# Side chains at a nanobody interface with NuoE

The target is bacterial NADH-quinone oxidoreductase subunit NuoE.

Target sequence: MTIRDEVNNGYEDQISHGDLIPMLQQIQDRVGYLSPESIAEVAKNLKISENEVYGVATFYTQFRFNAPGRHTIKICLGTACHVKSGQKLLEALERELKIKTGETTSDGLFDLQRVACLGCCALAPVMQIDDQIYGRVTTARLKKILESYA

Starting nanobody, numbered sequentially: DVQLVESGGGLVQPGGSLRLSCAASGFTFSIYIMGWFRQAPGKEREFIGGINSDRDITYYAVSVKGRFTISRDNSKNTLYLQMNSLRPEDTAVYYCAAMDDYSVSGLDDFDYWGQGTLVTVSS

In silico complex, binder last:
Amino acid sequence: MTIRDEVNNGYEDQISHGDLIPMLQQIQDRVGYLSPESIAEVAKNLKISENEVYGVATFYTQFRFNAPGRHTIKICLGTACHVKSGQKLLEALERELKIKTGETTSDGLFDLQRVACLGCCALAPVMQIDDQIYGRVTTARLKKILESYA
Amino acid sequence: DVQLVESGGGLVQPGGSLRLSCAASGFTFSIYIMGWFRQAPGKEREFIGGINSDRDITYYAVSVKGRFTISRDNSKNTLYLQMNSLRPEDTAVYYCAAMDDYSVSGLDDFDYWGQGTLVTVSS
């Protein structure tokens, strides 16, 4: 698609949020993350720099830049009533896994995602690993749960 | 109730500076993407930049990059827009907006909006 040819009269070098973000979402849905090759292709198609694509992509927290791990951990940082408990669990996860949200452990075993809601706020602090919900997760339980995965 | 209230708009000469504030209430400010939009008379609303909830990563539209700075203070539930080197084309109503950082409904579709504050850049 030659998007820049159709808008060349006014704002030739300006990124449109409407074109870039849906393209990145489609790539992540198909590939599972925004690979360097995918970012380069988007930059080429939109005729903008890779740095500009990366700047937009890193601004939106839902985009992933690492291949998914074997197991995906989702942690809810939803409404004000659960933020404090969820934040402590997130910090414990980051410490145990030695990664930040959006990253995958070096052995490829886990990746860590922050999500809006798991639908289980009464069980906070709550996380999901693959299809399994774990409620009221303490630091001691967290280590045991993580060790049960291979 | 969610409220976003902008303040700090006014008249400023070209080359001048202005700082806008957006006071937020009714939601967990620290976990939302916060953004600034503007709408000049007769034009469509333009996303001019934002700051995310994860490590405060910022994004700026090309038209304002290098001149505008977005910051947030989570302890005060307040978003800021520092505007420097203002030009007549920056004249617009400026809107504060908030979006859940992990919403699946579309990254450009902000959930909550302020009433706007008018910035006029004129000699």

All structures and binding effects described here are computed predictions, and none has been measured.

## The CDR1 and CDR2 surface

The first mutant is Asp54Ser/Asp100Glu. Binder Asp54, in CDR2, rests against target Thr61 and hydrogen-bonds to target Thr101, while Asp100, in CDR3, has no steady partner. Under this pair of changes, predicted affinity moves downward, so the starting design remains the baseline. The mutant cannot be placed reliably on the target, and the effects of the two changes cannot be separated.

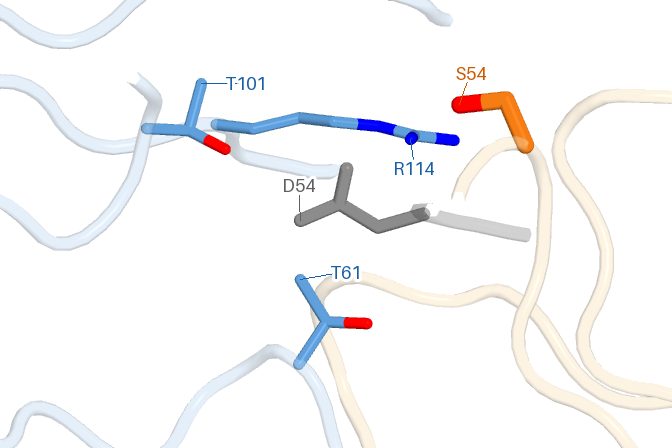
Asp54Ser is overlaid on the earlier pose, with the old side chain gray, the new one orange, and target Thr61, Thr101 and Arg114 blue. These views use one predicted model apiece and draw its polar contacts as dashes; the text goes by what most predictions agree on, which may be fewer bonds.

Ile31Thr alters a CDR1 residue that touches target Gly78 and Val83 and bonds through its backbone to target Arg114. The change is predicted to leave complex formation essentially unaffected and is not kept. Thr31 only grazes target Leu77 and Thr79, and binder Thr28 loses target Val83. Binder Asp54 gains contact with target Arg114, which may compensate.

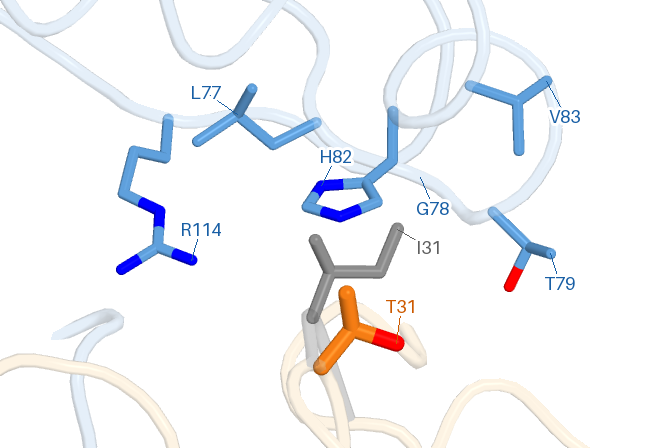
Ile31Thr is shown with target Leu77, Gly78, Thr79, Val83 and Arg114.

Ile33Gly removes a CDR1 side chain that lies against target Phe59 and Tyr60. Computed affinity afterward stands below that of the baseline. No dependable pose emerges, but glycine presumably leaves the two rings without their nonpolar cover.

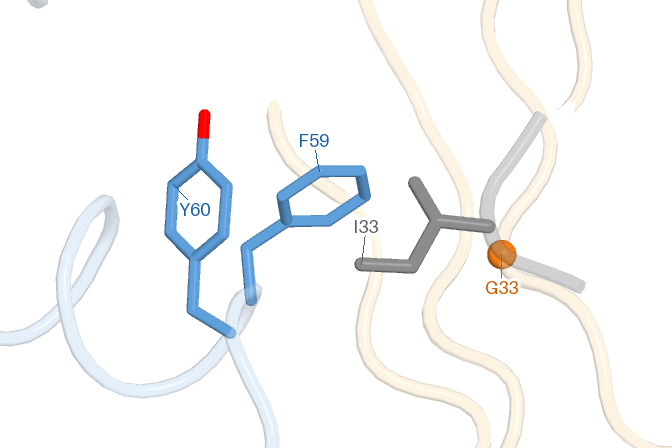
Ile33Gly appears beside target Phe59 and Tyr60.

Gly50Asp adds a carboxylate where CDR2 just brushes target Phe59. With this change, modelled affinity for the target falls. The new contacts are uncertain, though burying a charge beside a phenyl ring would plausibly cost hydration and return little.

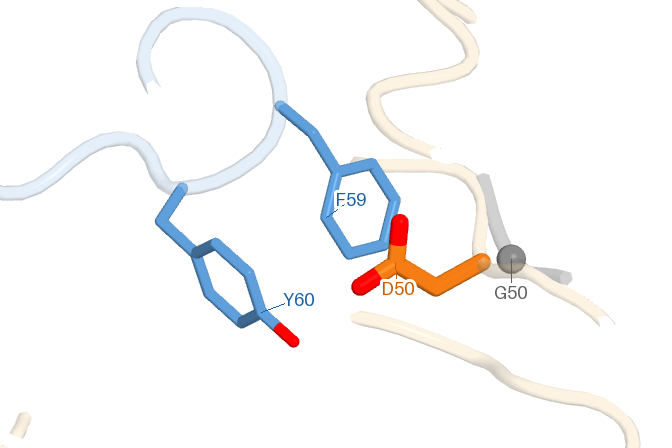
Gly50Asp is overlaid on the earlier pose near target Phe59 and Tyr60.

## Aromatic contacts and their surroundings

Tyr102Asp replaces a CDR3 ring that spans target Arg114, Val115 and Ala116. The mutant is predicted to be affinity-lowering, and its placement is unresolved. Aspartate can pair with arginine, but this site seems to prefer the broad surface of a ring.

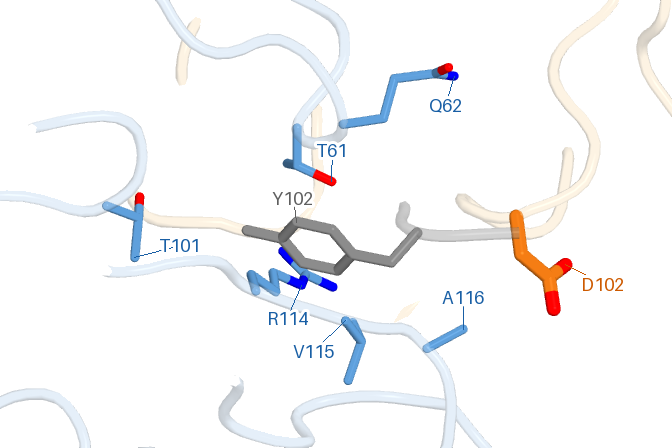
Tyr102Asp is shown with target residues including Arg114, Val115 and Ala116.

Tyr59Phe deletes the hydroxyl from a CDR2 residue that contacts target Val56 and Phe59. Under this change, the binder's computed affinity moves downward. There is no trustworthy pose, and the earlier contacts do not explain why the hydroxyl should matter.

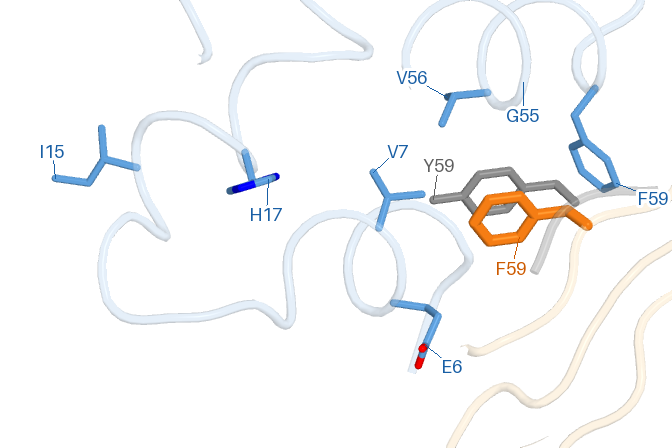
Binder change Tyr59Phe appears with target His17, Gly55, Val56 and Phe59.

Asp108Phe exchanges a CDR3 residue that scarcely reaches target Ile21. The change is predicted to favor complex formation and enters the baseline. In a shifted pose, Phe108 meets target Phe59, and its backbone hydrogen-bonds to target Tyr60. Binder Tyr59 gains target Gly55, binder Leu107 gains target His17, and binder Tyr102 bonds to the backbone of target Arg114, although framework Phe47 loses target Phe59. A ring probably suits this aromatic patch better than a charge does.

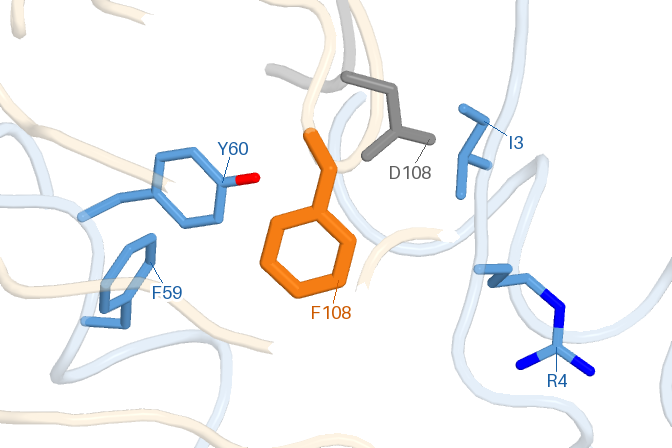
Asp108Phe is shown near target Phe59 and Tyr60, with the earlier binder overlaid on the mutant's pose.

Ile33Phe enlarges the CDR1 side chain that touches target Phe59 and Tyr60. Predicted affinity after this change stands far below that of the baseline, and no reliable pose is found. Since glycine also fares poorly, the site appears to select for size and shape as well as nonpolar character.

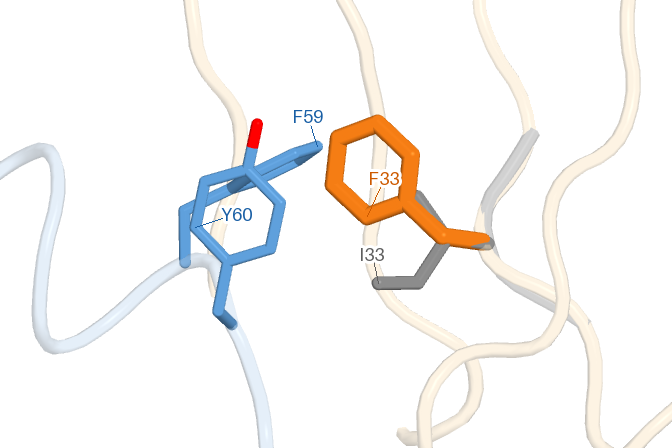
Ile33Phe is overlaid on the earlier pose beside target Phe59 and Tyr60.

Asn52Trp replaces a CDR2 amide that leans on target Phe59 and hydrogen-bonds to its backbone. With tryptophan here, computed affinity falls steeply. The resulting geometry is uncertain, but a bulky indole is unlikely to fit the same space and preserve that bond.

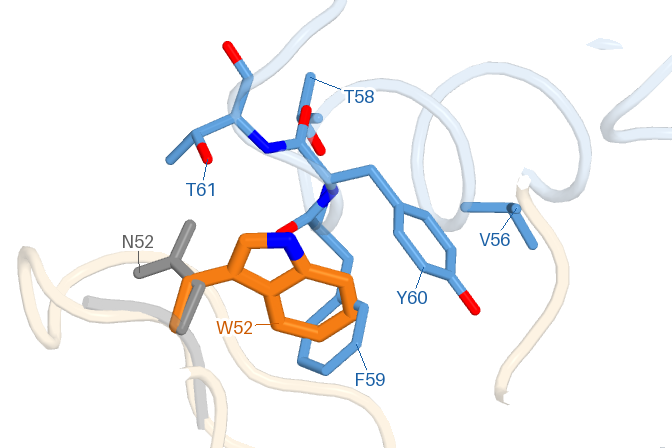
Asn52Trp is overlaid on the earlier pose near target Thr58, Phe59, Tyr60 and Thr61.

## The CDR3 loop

Leu107Tyr alters a binder residue nestled against target His17, Ile21 and Val56. The prediction classes this mutant as affinity-lowering, without settling its contacts. The largely nonpolar patch may accommodate leucine more easily than a longer, rigid ring with a polar tip.

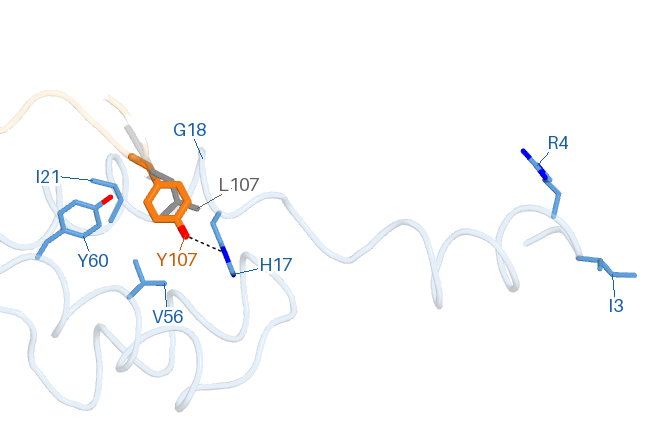
Leu107Tyr appears with target His17, Gly18, Ile21, Val56 and Tyr60.

Gly106Pro changes a binder residue in glancing contact with target Ile21 and Tyr60. Under this change, modelled affinity moves sharply downward. No clear pose results. Proline restricts backbone angles and lacks an amide hydrogen, so it may exclude the loop shape that glycine allows.

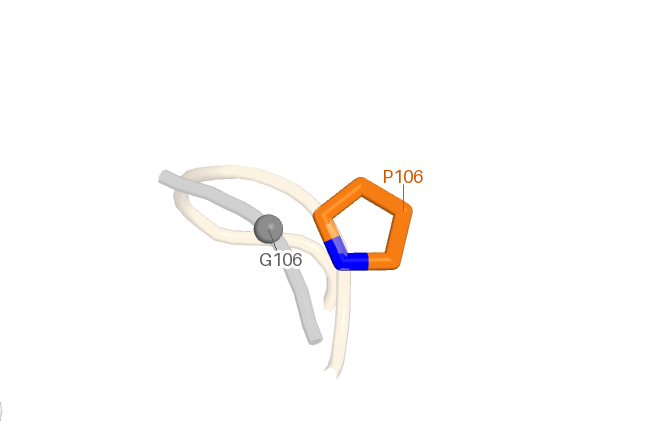
Gly106Pro is shown with no target residue close enough to draw.

Asp101Lys reverses the charge of a binder residue that touches and hydrogen-bonds to target Thr61. The change is expected to disfavor complex formation strongly. Its contacts cannot be assigned, but the lysine side chain cannot accept a hydrogen bond and may be repelled by nearby target Arg114.

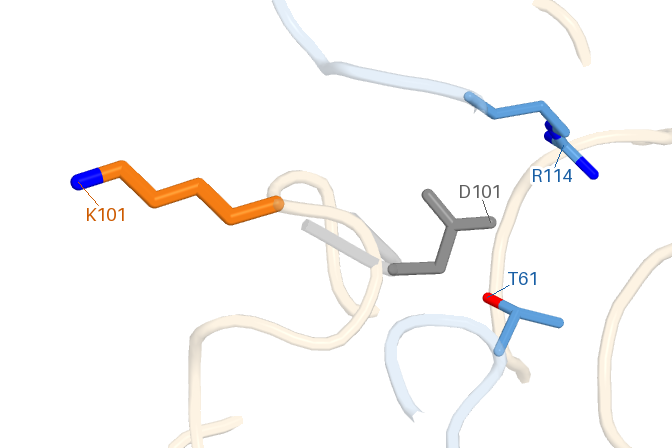
Asp101Lys is overlaid on the earlier pose with target Thr61 and Arg114.

## CDR3 and its neighboring loops

Asp54Ile/Met99Phe changes a CDR2 residue resting on target Thr61 and a CDR3 residue resting on target Tyr60. Predicted affinity stands far above that of the baseline, and both changes are carried forward.

The pose shifts, with Ile54 contacting target Thr61, Lys100 and Thr101, and Phe99 lying against target Tyr60. Binder Ser30 bonds to target Gln87, and binder Ile33 and Asn52 reach target Thr61. In exchange, binder Tyr102 loses its bond to target Arg114 and its contact with target Val115, and binder Val104 leaves target Tyr60. Broader packing at position 54 and ring-to-ring contact at position 99 may both help, but neither change is tested alone.

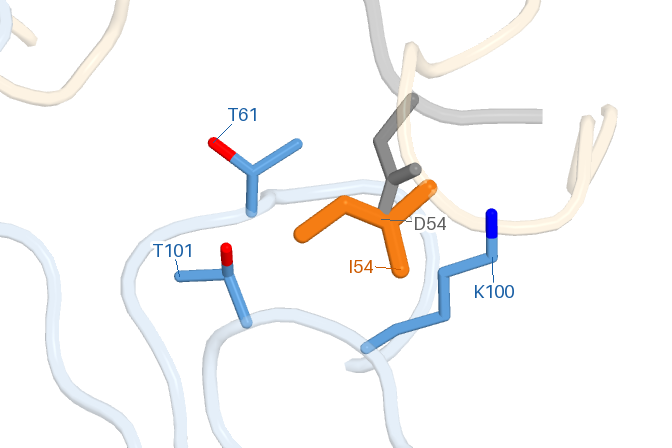
Asp54Ile is shown with target Thr61, Lys100 and Thr101.

Phe99Gln/Phe108Gly removes two CDR3 rings that touch target Tyr60, the second also touching target His17. With these changes, computed affinity falls greatly. The binder repositions, and both new residues merely skim target Tyr60. Binder Ser30, Ile31 and Ile33 lose target Gln87, Leu77 and Thr61, respectively. The rings probably help seat the whole binder, though their separate shares are unknown.

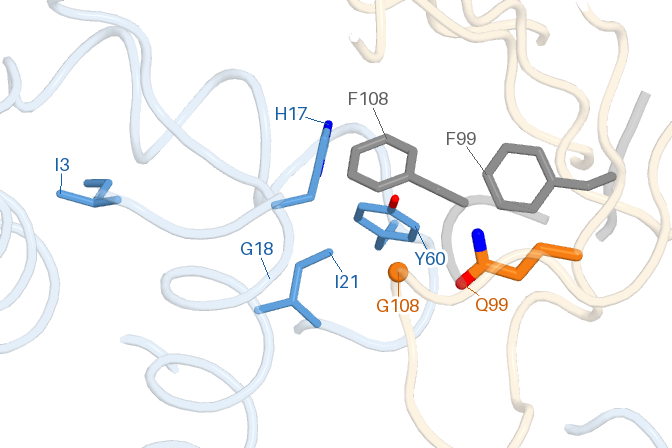
Phe99Gln/Phe108Gly appears with target His17, Ile21 and Tyr60.

Ile33Ala/Asp109Asn shortens the CDR1 residue now touching target Phe59 and Thr61 and neutralizes a CDR3 residue with no steady partner. This mutant is predicted to be strongly affinity-lowering. Ala33 hardly reaches target Phe59, and Asn109 remains unengaged. As the pose shifts, binder Asn52 loses its bond to the backbone of target Thr58 and its contact with target Thr61, and binder Ser30 loses target Gln87. Binder Phe99 gains target Phe59, and binder Asp101 forms a bond between its backbone and that of target Thr61. Lost packing at position 33 would fit the glycine result, but Asp109Asn may contribute.

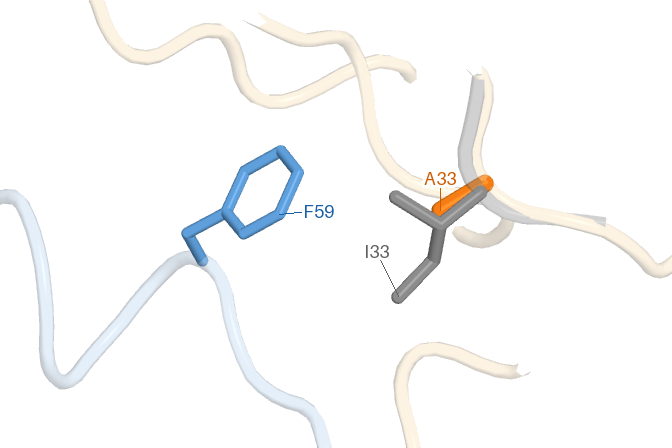
Ile33Ala is shown beside target Phe59, with the earlier binder overlaid on the mutant's pose.

Val104Lys places a charge at a CDR3 position that currently has no stable target contact. Under this change, predicted affinity moves upward, and the mutant becomes the baseline. The backbone of Lys104 hydrogen-bonds to target Gln25 and Gln62. Its side chain may therefore act indirectly, perhaps by favoring a loop shape that presents the backbone.

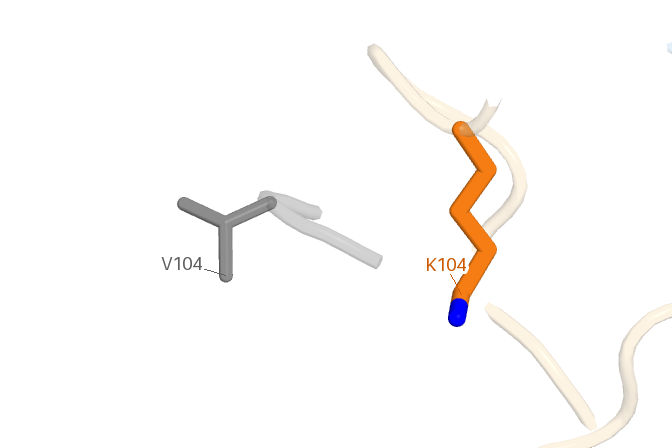
Val104Lys is shown with the earlier binder overlaid on the mutant's pose and no target residue drawn.

## The interface as a whole

The best design carries Asp54Ile/Met99Phe/Val104Lys/Asp108Phe. Its interface is modelled with confidence, and it is predicted to bind far better than the start.

Final sequence: DVQLVESGGGLVQPGGSLRLSCAASGFTFSIYIMGWFRQAPGKEREFIGGINSIRDITYYAVSVKGRFTISRDNSKNTLYLQMNSLRPEDTAVYYCAAFDDYSKSGLFDFDYWGQGTLVTVSS

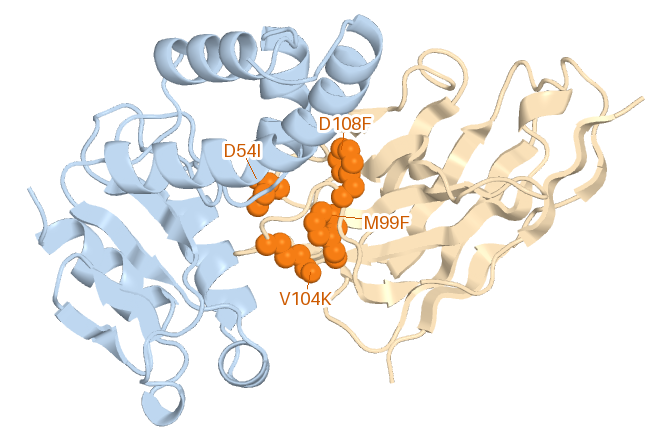
The final complex has the target in pale blue, the binder in pale orange, and side chains that differ from the start as orange spheres.

The predictions favor a binder that surrounds target Phe59, Tyr60 and Thr61 with closely fitted nonpolar groups: phenylalanine at binder positions 99 and 108, isoleucine at 33 and 54, and tyrosine at 59. On the flanks, they favor binder Leu107 against target His17 and Ile21, and binder Tyr102 against target Arg114 and Val115.

Compact polar side chains complete the site. Binder Asn52 bonds to the backbone of target Thr58 and Phe59, and binder Asp101 bonds to target Thr61 and Gln62. Binder Arg55 and Asp100 form salt bridges with target Glu103 and Arg114, respectively. The CDR3 backbone also takes part, with lysine favored at 104 and glycine at 106.

In the binder, the predictions argue against shrinking or enlarging Ile33, adding bulk at 52 or 107, placing aspartate at 50 or 102, reversing the charge at 101, putting proline at 106, removing the hydroxyl at 59, or stripping the rings from 99 and 108 together.